# Designing a nanobody against a Bradyrhizobium DUF6634 protein

The chemical problem at this site is to cover an uneven, largely nonpolar surface. The target, a DUF6634 family protein from Bradyrhizobium (possibly one domain of it), presents strands rich in threonine and aliphatic side chains, next to a short helix and loops that mix greasy residues with charged ones. No affinity has been measured here: structures and outcomes alike are computed predictions.

Target sequence: MLTRFFRFLDPTLISPDLAPRLRRLADDCEQLKAHGIVTPQMLRNAPLLEAWTPALTPEGLHLVGRAFGHPVHGDRTVMTSQLWWADPEGQWMRSLSRFYRLGSPINVDDLRGPGATVH

Starting nanobody: QVQLVESGGGLVQAGASLRLSCAASGSIEGIYIVVSGWYRQAPGKQRELVAAIIDLTGTTNYADSVKGRFTISRDRAKNMVYLQMNSLKPEDTAVYYCNFLYVDKGRVGDSWGQGTQVTVSS

Predicted complex (target, then binder):
């Protein structure tokens, strides 16, 4: 049974915000096809992700990094939802939930998380 | 919760080699390793980065003091990270700690091992 191994496939766990996130992603897909580029307006409210690094889960590819201006988390280390698109020039990426503006790739000391203190 | 155990430390003469190992165990179901690293702390000094490896890409980073002498590597199937230390110097004497940065159900966390002593005599 797939849902025993991959709980994110369980339809009883679909979050209320999944459908609107998918609709916004589809809208952005149409805009990218129409314009060929991501416009400054599309990035206006995008949080900045610094010290980022890729991570792979069964859901797909993600970034882990320090987020600034994030609408849910504020300024903290986060994992994005799965990636859908990325700027070939490295300035932005689009996860399932939103665009991110990208800063510098990881310096290992920047991604310690809440439990990074030595005990 | 990811638990880490270092091994492979010891007392050696300058110029010798050691290989440190770090095993991840415990509750690793649903845990995805993002970055693995080795840090060291000499008496009276702050803990410093020695080497790190990004799990997905294999990209490595080294402290300048160990470049060309130390090599970090990983065995993803075994959840193991290694530090091959060649041409050891007395200045490399320290407790060596491994660290994993990981994600667990969308939350970022990290774990540290208890440390393994490396002593290099002149």

Numbering runs sequentially along each chain and follows no antibody scheme. Each trial is made on, and compared with, the best design so far, called the working design.

## Trial 1: V108R

The binder's Val108, in CDR3, rests against the target's Val64, Thr77 and Val78. The interface after V108R is plausibly far less stable, and the change is dropped.

The variant has no reliable modelled pose, so its contacts cannot be read. A patch of valines and threonine probably suits a compact nonpolar partner and offers little to compensate a long, charged side chain.

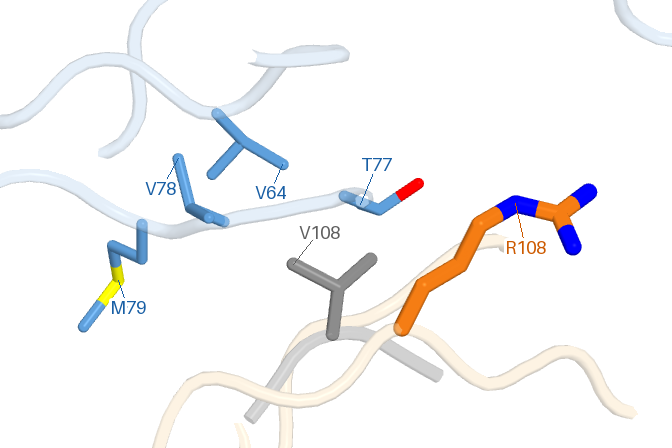
V108R is shown near the target's Val64, Thr77, Val78 and Met79, with the old side chain gray, the new one orange and target residues blue. The close-ups each come from a single predicted structure, whose polar contacts are dashed; the text goes by what most predictions agree on, which may be fewer bonds.

## Trial 2: G106S, V108N and D110S

In CDR3, Gly106 grazes the target's Met79, Val108 lies on the Val64 patch, and Asp110 brushes the target's Arg112. Introduce G106S, V108N and D110S, and what you get is a steep decline in predicted binding. None is kept.

Again the binder cannot be placed with confidence. A polar amide on the nonpolar patch is a reasonable suspect, given the arginine result, but either serine could contribute.

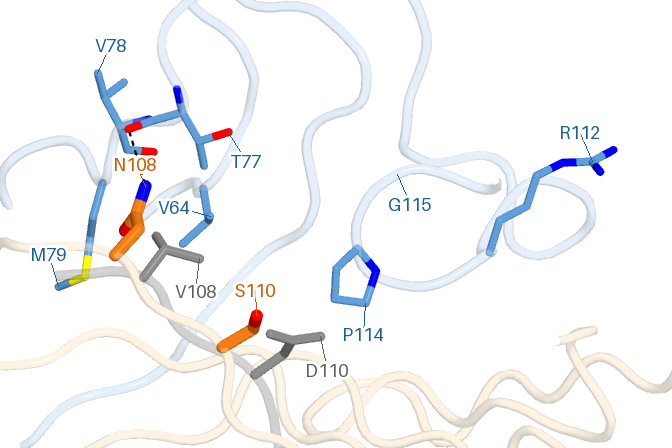
V108N and D110S are shown with the target's Val64, Thr77, Val78, Met79 and Arg112.

## Trial 3: L56Y

The binder's Leu56, in CDR2, contacts the target's Pro54 and Leu56. Given L56Y, the binder will likely bind the target worse, so leucine stays.

Tyrosine keeps both contacts and also reaches the target's Leu61. Touching more residues need not mean fitting better: the rigid ring and its hydroxyl may be awkward to accommodate against this strand.

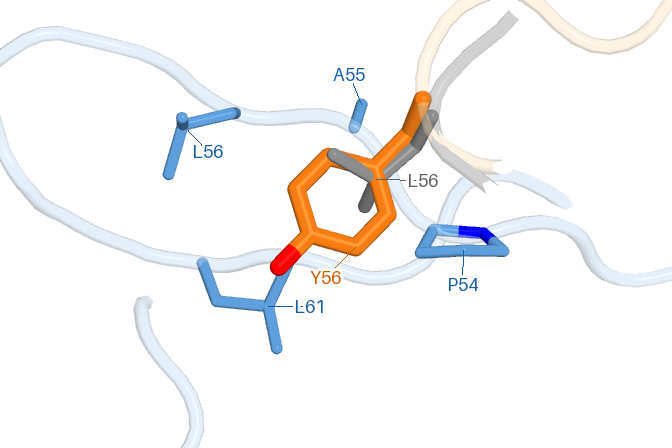
L56Y is shown with the target's Pro54, Ala55, Leu56 and Leu61.

## Trial 4: L56M, L101F and V108I

The binder's Leu56 sits on the target's Pro54 and Leu56. In CDR3, Leu101 skims the target's Arg112 and Val108 covers the Val64 patch. With L56M, L101F and V108I, affinity will probably decrease, and the set is discarded.

No dependable pose emerges. All three replacements are nonpolar but longer or bulkier, which suggests that shape matters as well as hydrophobicity. The loss cannot be assigned to any one of them.

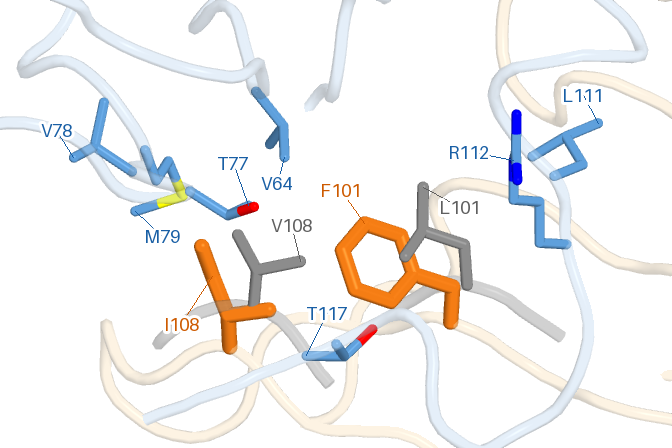
V108I and L101F are shown with the target's Val64, Thr77, Val78, Met79, Leu111 and Arg112.

## Trial 5: V35I

Val35, in CDR1, makes only glancing contact with the target's Thr53 and Ile106. The predicted binding outcome for V35I, against the working design, is a gain, and the change is carried forward.

Isoleucine packs against the target's Thr53 and Leu111, while the binder's Val108 picks up the target's Met79. The extra carbon probably fills space that valine leaves open, while preserving a branched, nonpolar shape.

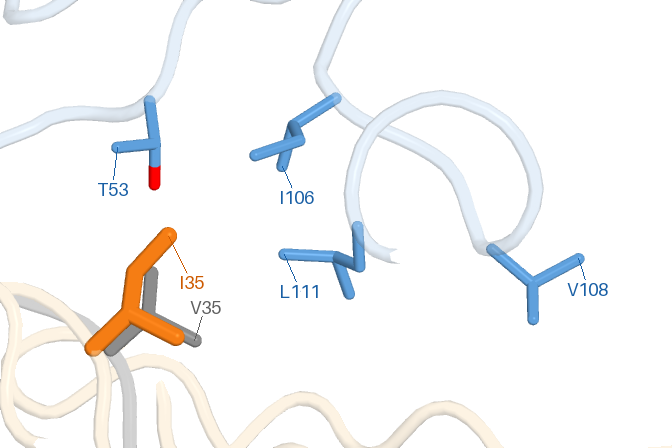
V35I is shown with the target's Thr53, Ile106, Val108 and Leu111.

## Trial 6: L56V

With Ile35 in place, the binder's Leu56 touches the target's Pro54, Ala55 and Leu56. All told, the L56V variant is expected to bind no differently, and the working design is unchanged.

Valine reaches the same three residues, so leucine's extra length seems unnecessary. Elsewhere, the binder's Ile35 gains the target's Ile106, and the binder's Val108 loses the target's Val78.

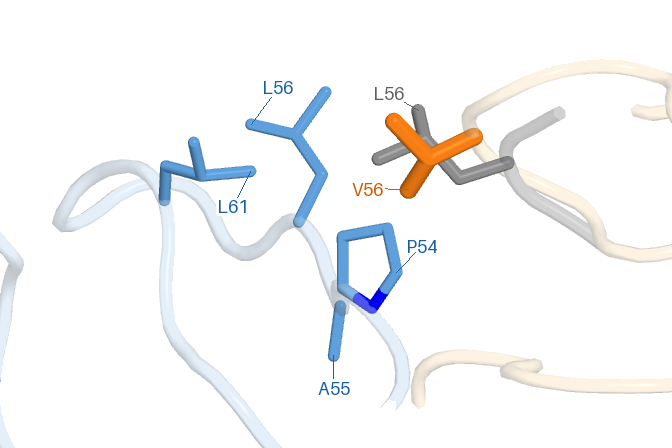
L56V is shown with the target's Pro54, Ala55, Leu56 and Leu61.

## Trial 7: I31V, I54Y and L56V

Ile31, in CDR1, has no lasting target contact. In CDR2, Ile54 lightly touches the target's Thr53 and Ile106, and Leu56 lies along the target's Pro54, Ala55 and Leu56. The interface after I31V, I54Y and L56V is plausibly more stable, and all three enter the working design.

The pose shifts. Val31 remains off the interface, Tyr54 meets the target's helical Val108, and Val56 adds the target's Leu61. The binder's Ile35 now contacts the target's Ile106 and Val108, and framework Tyr39 hydrogen-bonds to the backbone of that valine. In exchange, the binder's Leu49 leaves the target's Leu111 and Arg112, and the binder's Val108 leaves Met79.

Better seating around the target's helix may explain the gain. Tyr54 is a candidate, since L56V alone is neutral, but no variant isolates it.

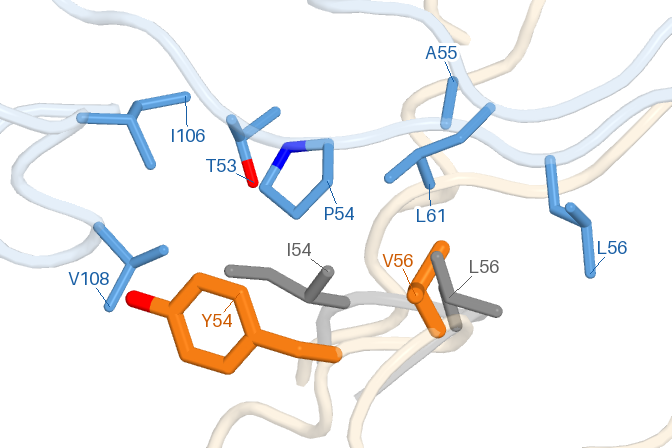
L56V and I54Y are shown with the target's Thr53, Pro54, Ala55, Leu56, Leu61, Ile106 and Val108.

## Trial 8: V56L

The binder's Val56 now contacts the target's Pro54, Ala55, Leu56 and Leu61. Restore leucine with V56L, and what you get is no real shift in predicted binding. Valine stays.

Leucine touches only the target's Pro54 and Leu56, and the binder's Tyr54 loses its contact with the target's Val108. Either aliphatic residue appears to serve at position 56, and the previous gain seems not to hinge on that one tyrosine contact.

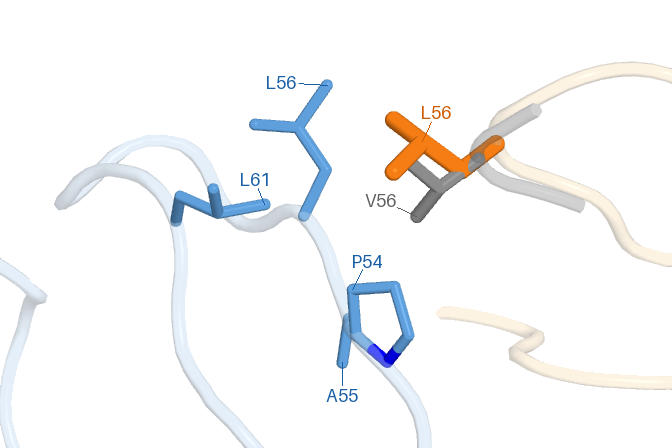
V56L is shown with the target's Pro54, Ala55, Leu56 and Leu61.

## Trial 9: D110Q

The binder's Asp110, in CDR3, now just brushes the target's Thr117. Given D110Q, the binder will likely bind the target better, and the change is adopted.

Glutamine only grazes the target's Leu111, so the contacts do not explain the improvement. One possibility is that a negative charge is unfavorable here, as it would be if partly shielded from water without a steady partner.

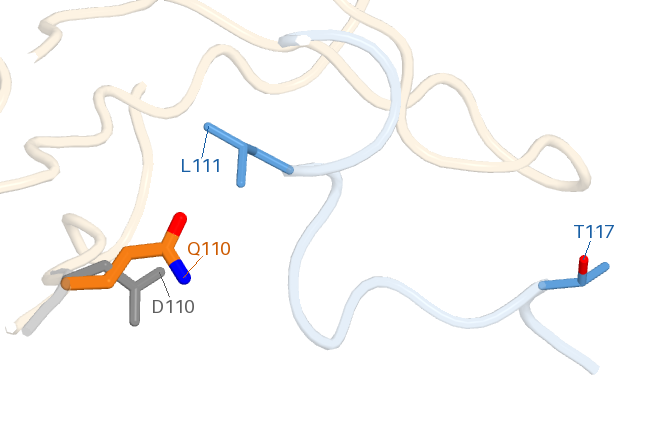
D110Q is shown with the target's Leu111 and Thr117.

## Trial 10: I28L

Ile28, in CDR1, makes no consistent contact with the target. In the event of I28L, affinity will probably stay put, so isoleucine remains.

Leucine is equally uninvolved, although the binder's Tyr54 gains the target's Ile106. Exchanging isomers away from the interface presumably alters little that the target encounters.

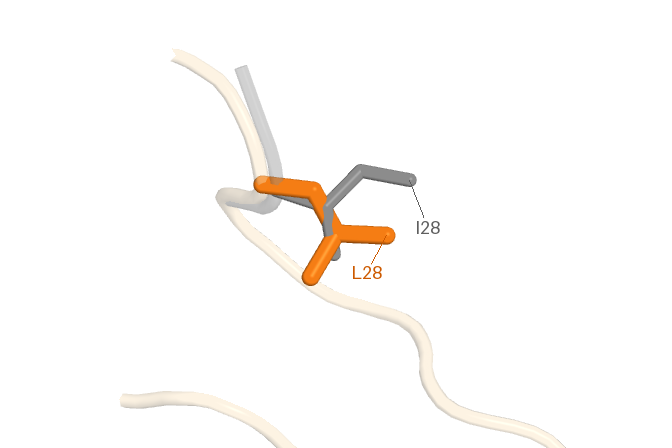
I28L is shown, with no target residue close enough to draw.

## Trial 11: D55A

Asp55, in CDR2, lies between two contacting residues but has no steady target partner. The computed binding outcome for D55A is a wash, and it is not carried forward.

Alanine makes no regular contact either. Removing an acidic group is evidently not a general benefit, and its effect probably depends on where the charge sits.

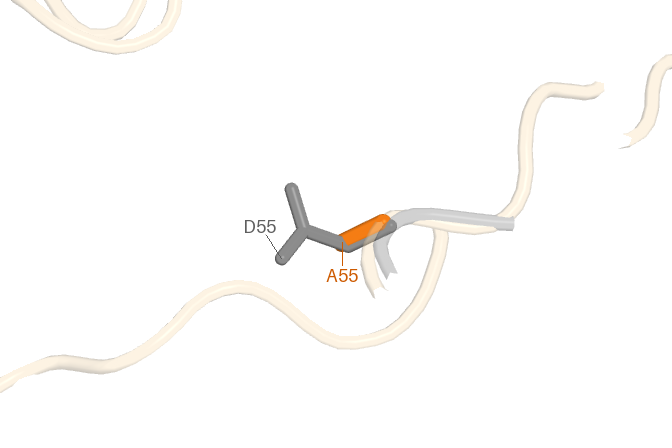
D55A is shown, with no target residue near enough to appear.

## Trial 12: R107Q

Arg107, in CDR3, lies near the like-charged target Arg76 in the starting model, but has no persistent contact in the working design. All told, the R107Q variant is predicted to bind about as strongly, and arginine is retained.

Glutamine also finds no partner. There may be little repulsion left to relieve in the current pose.

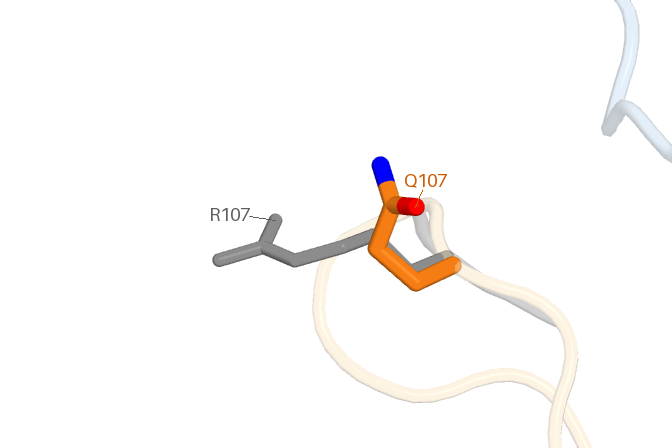
R107Q is shown, with no target residue within drawing range.

## Trial 13: V103M

Val103, in CDR3, rests on the target's Met79. The interface after V103M is plausibly less stable, and the change is set aside.

Methionine keeps Met79 and extends to the target's Ala55 and Val64. The binder's Val34 and Val108, respectively, already cover those residues, so the longer chain may crowd its neighbors. Ordering a flexible side chain also carries a cost.

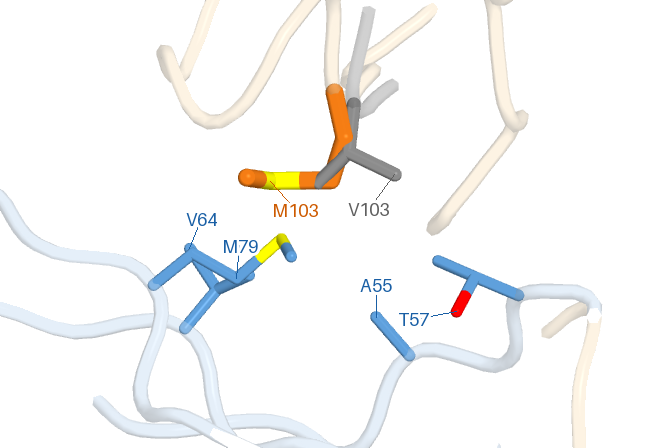
V103M is shown with the target's Ala55, Thr57, Val64 and Met79.

## Trial 14: Y32R

Tyr32, in CDR1, lies against the target's Thr57 and Pro58. Introduce Y32R, and what you get is a decline in expected binding. Tyrosine stays.

Arginine touches the same pair, and the binder's Tyr54 gains the target's Ile106. The likely difference is contact quality: aromatic rings pack well on proline, whereas arginine is flexible and finds no salt bridge here.

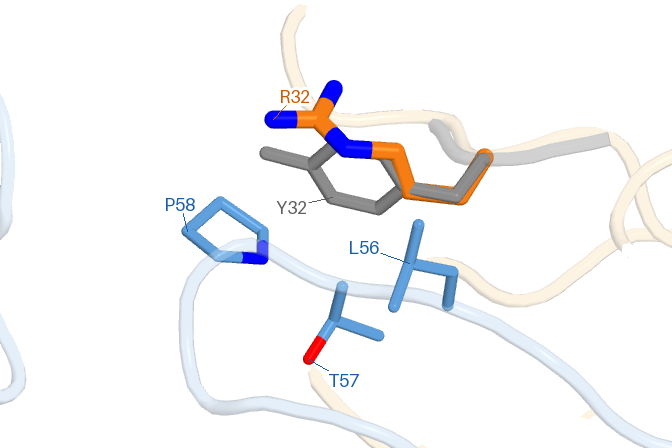
Y32R is shown with the target's Leu56, Thr57 and Pro58.

## Trial 15: Q110R

The binder's Gln110 has only a light contact with the target's Leu111. Given Q110R, the binder will likely bind no differently, and glutamine is kept.

Arginine hydrogen-bonds to the backbone of the target's Pro114 and packs against Gly115. The binder's Arg47 gains the target's Leu111, while its Trp112 loses the target's Arg112. These shifts may cancel. The parity also fits the idea that losing aspartate matters more than which polar residue replaces it.

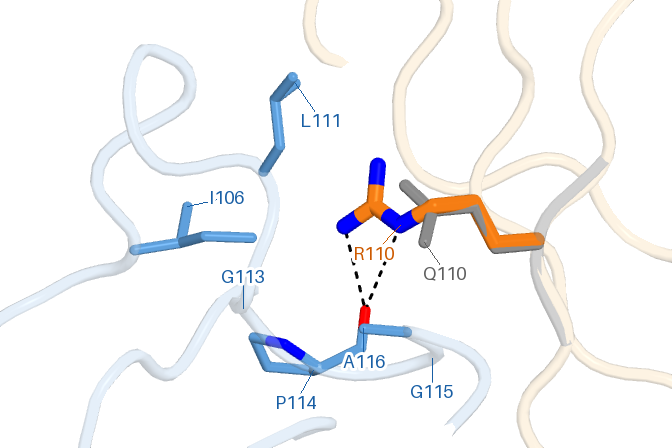
Q110R is shown with the target's Ile106, Leu111, Gly113, Pro114, Gly115 and Ala116.

## The resulting design

The best design overall comes from trial 9 and carries I31V, V35I, I54Y, L56V and D110Q. Its modelled interface is confident, and it is predicted to bind far better than the starting nanobody.

Final sequence: QVQLVESGGGLVQAGASLRLSCAASGSIEGVYIVISGWYRQAPGKQRELVAAIYDVTGTTNYADSVKGRFTISRDRAKNMVYLQMNSLKPEDTAVYYCNFLYVDKGRVGQSWGQGTQVTVSS

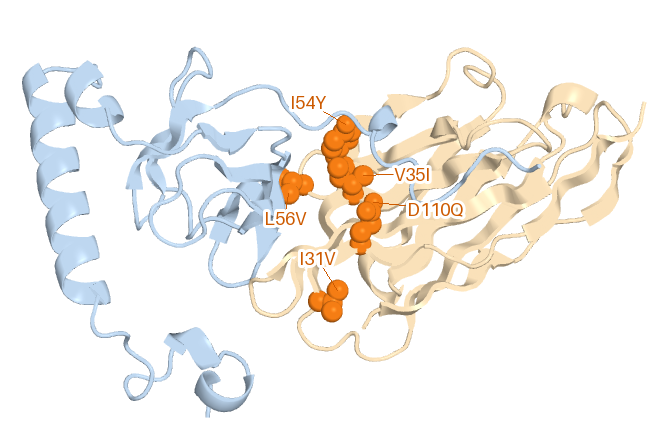
The whole final complex is shown with the target pale blue, the binder pale orange and side chains that differ from the start as orange spheres.

## What this target wants from a binder

Along the target's strands, the predictions favor compact aliphatic side chains: binder Val108 on Val64 and Thr77, Val103 on Met79, and valine or leucine at 56 against Pro54. The binder's Val34, never varied, covers Ala55. Beside these, tyrosine is preferred to arginine at binder position 32, over the target's Thr57 and Pro58.

Around the target's helix, the models favor isoleucine at binder position 35, against Thr53, Ile106 and Val108. The binder's Leu49, Ala52, Tyr54 and Asn61 also gather around that target valine, and Tyr39 bonds to its backbone. Binder Tyr39 and Trp112 cover the target's Leu111 and Arg112. These supporting residues are not tested individually. At binder position 110, glutamine or arginine is favored over aspartate.

The predictions argue against arginine at binder positions 32 and 108, tyrosine at 56 and methionine at 103, and less certainly against asparagine at 108. The changes tried at 28, 55 and 107, off the interface, make little difference. Added bulk seems to help where a gap remains, and a longer list of contacts does not by itself mean better predicted binding.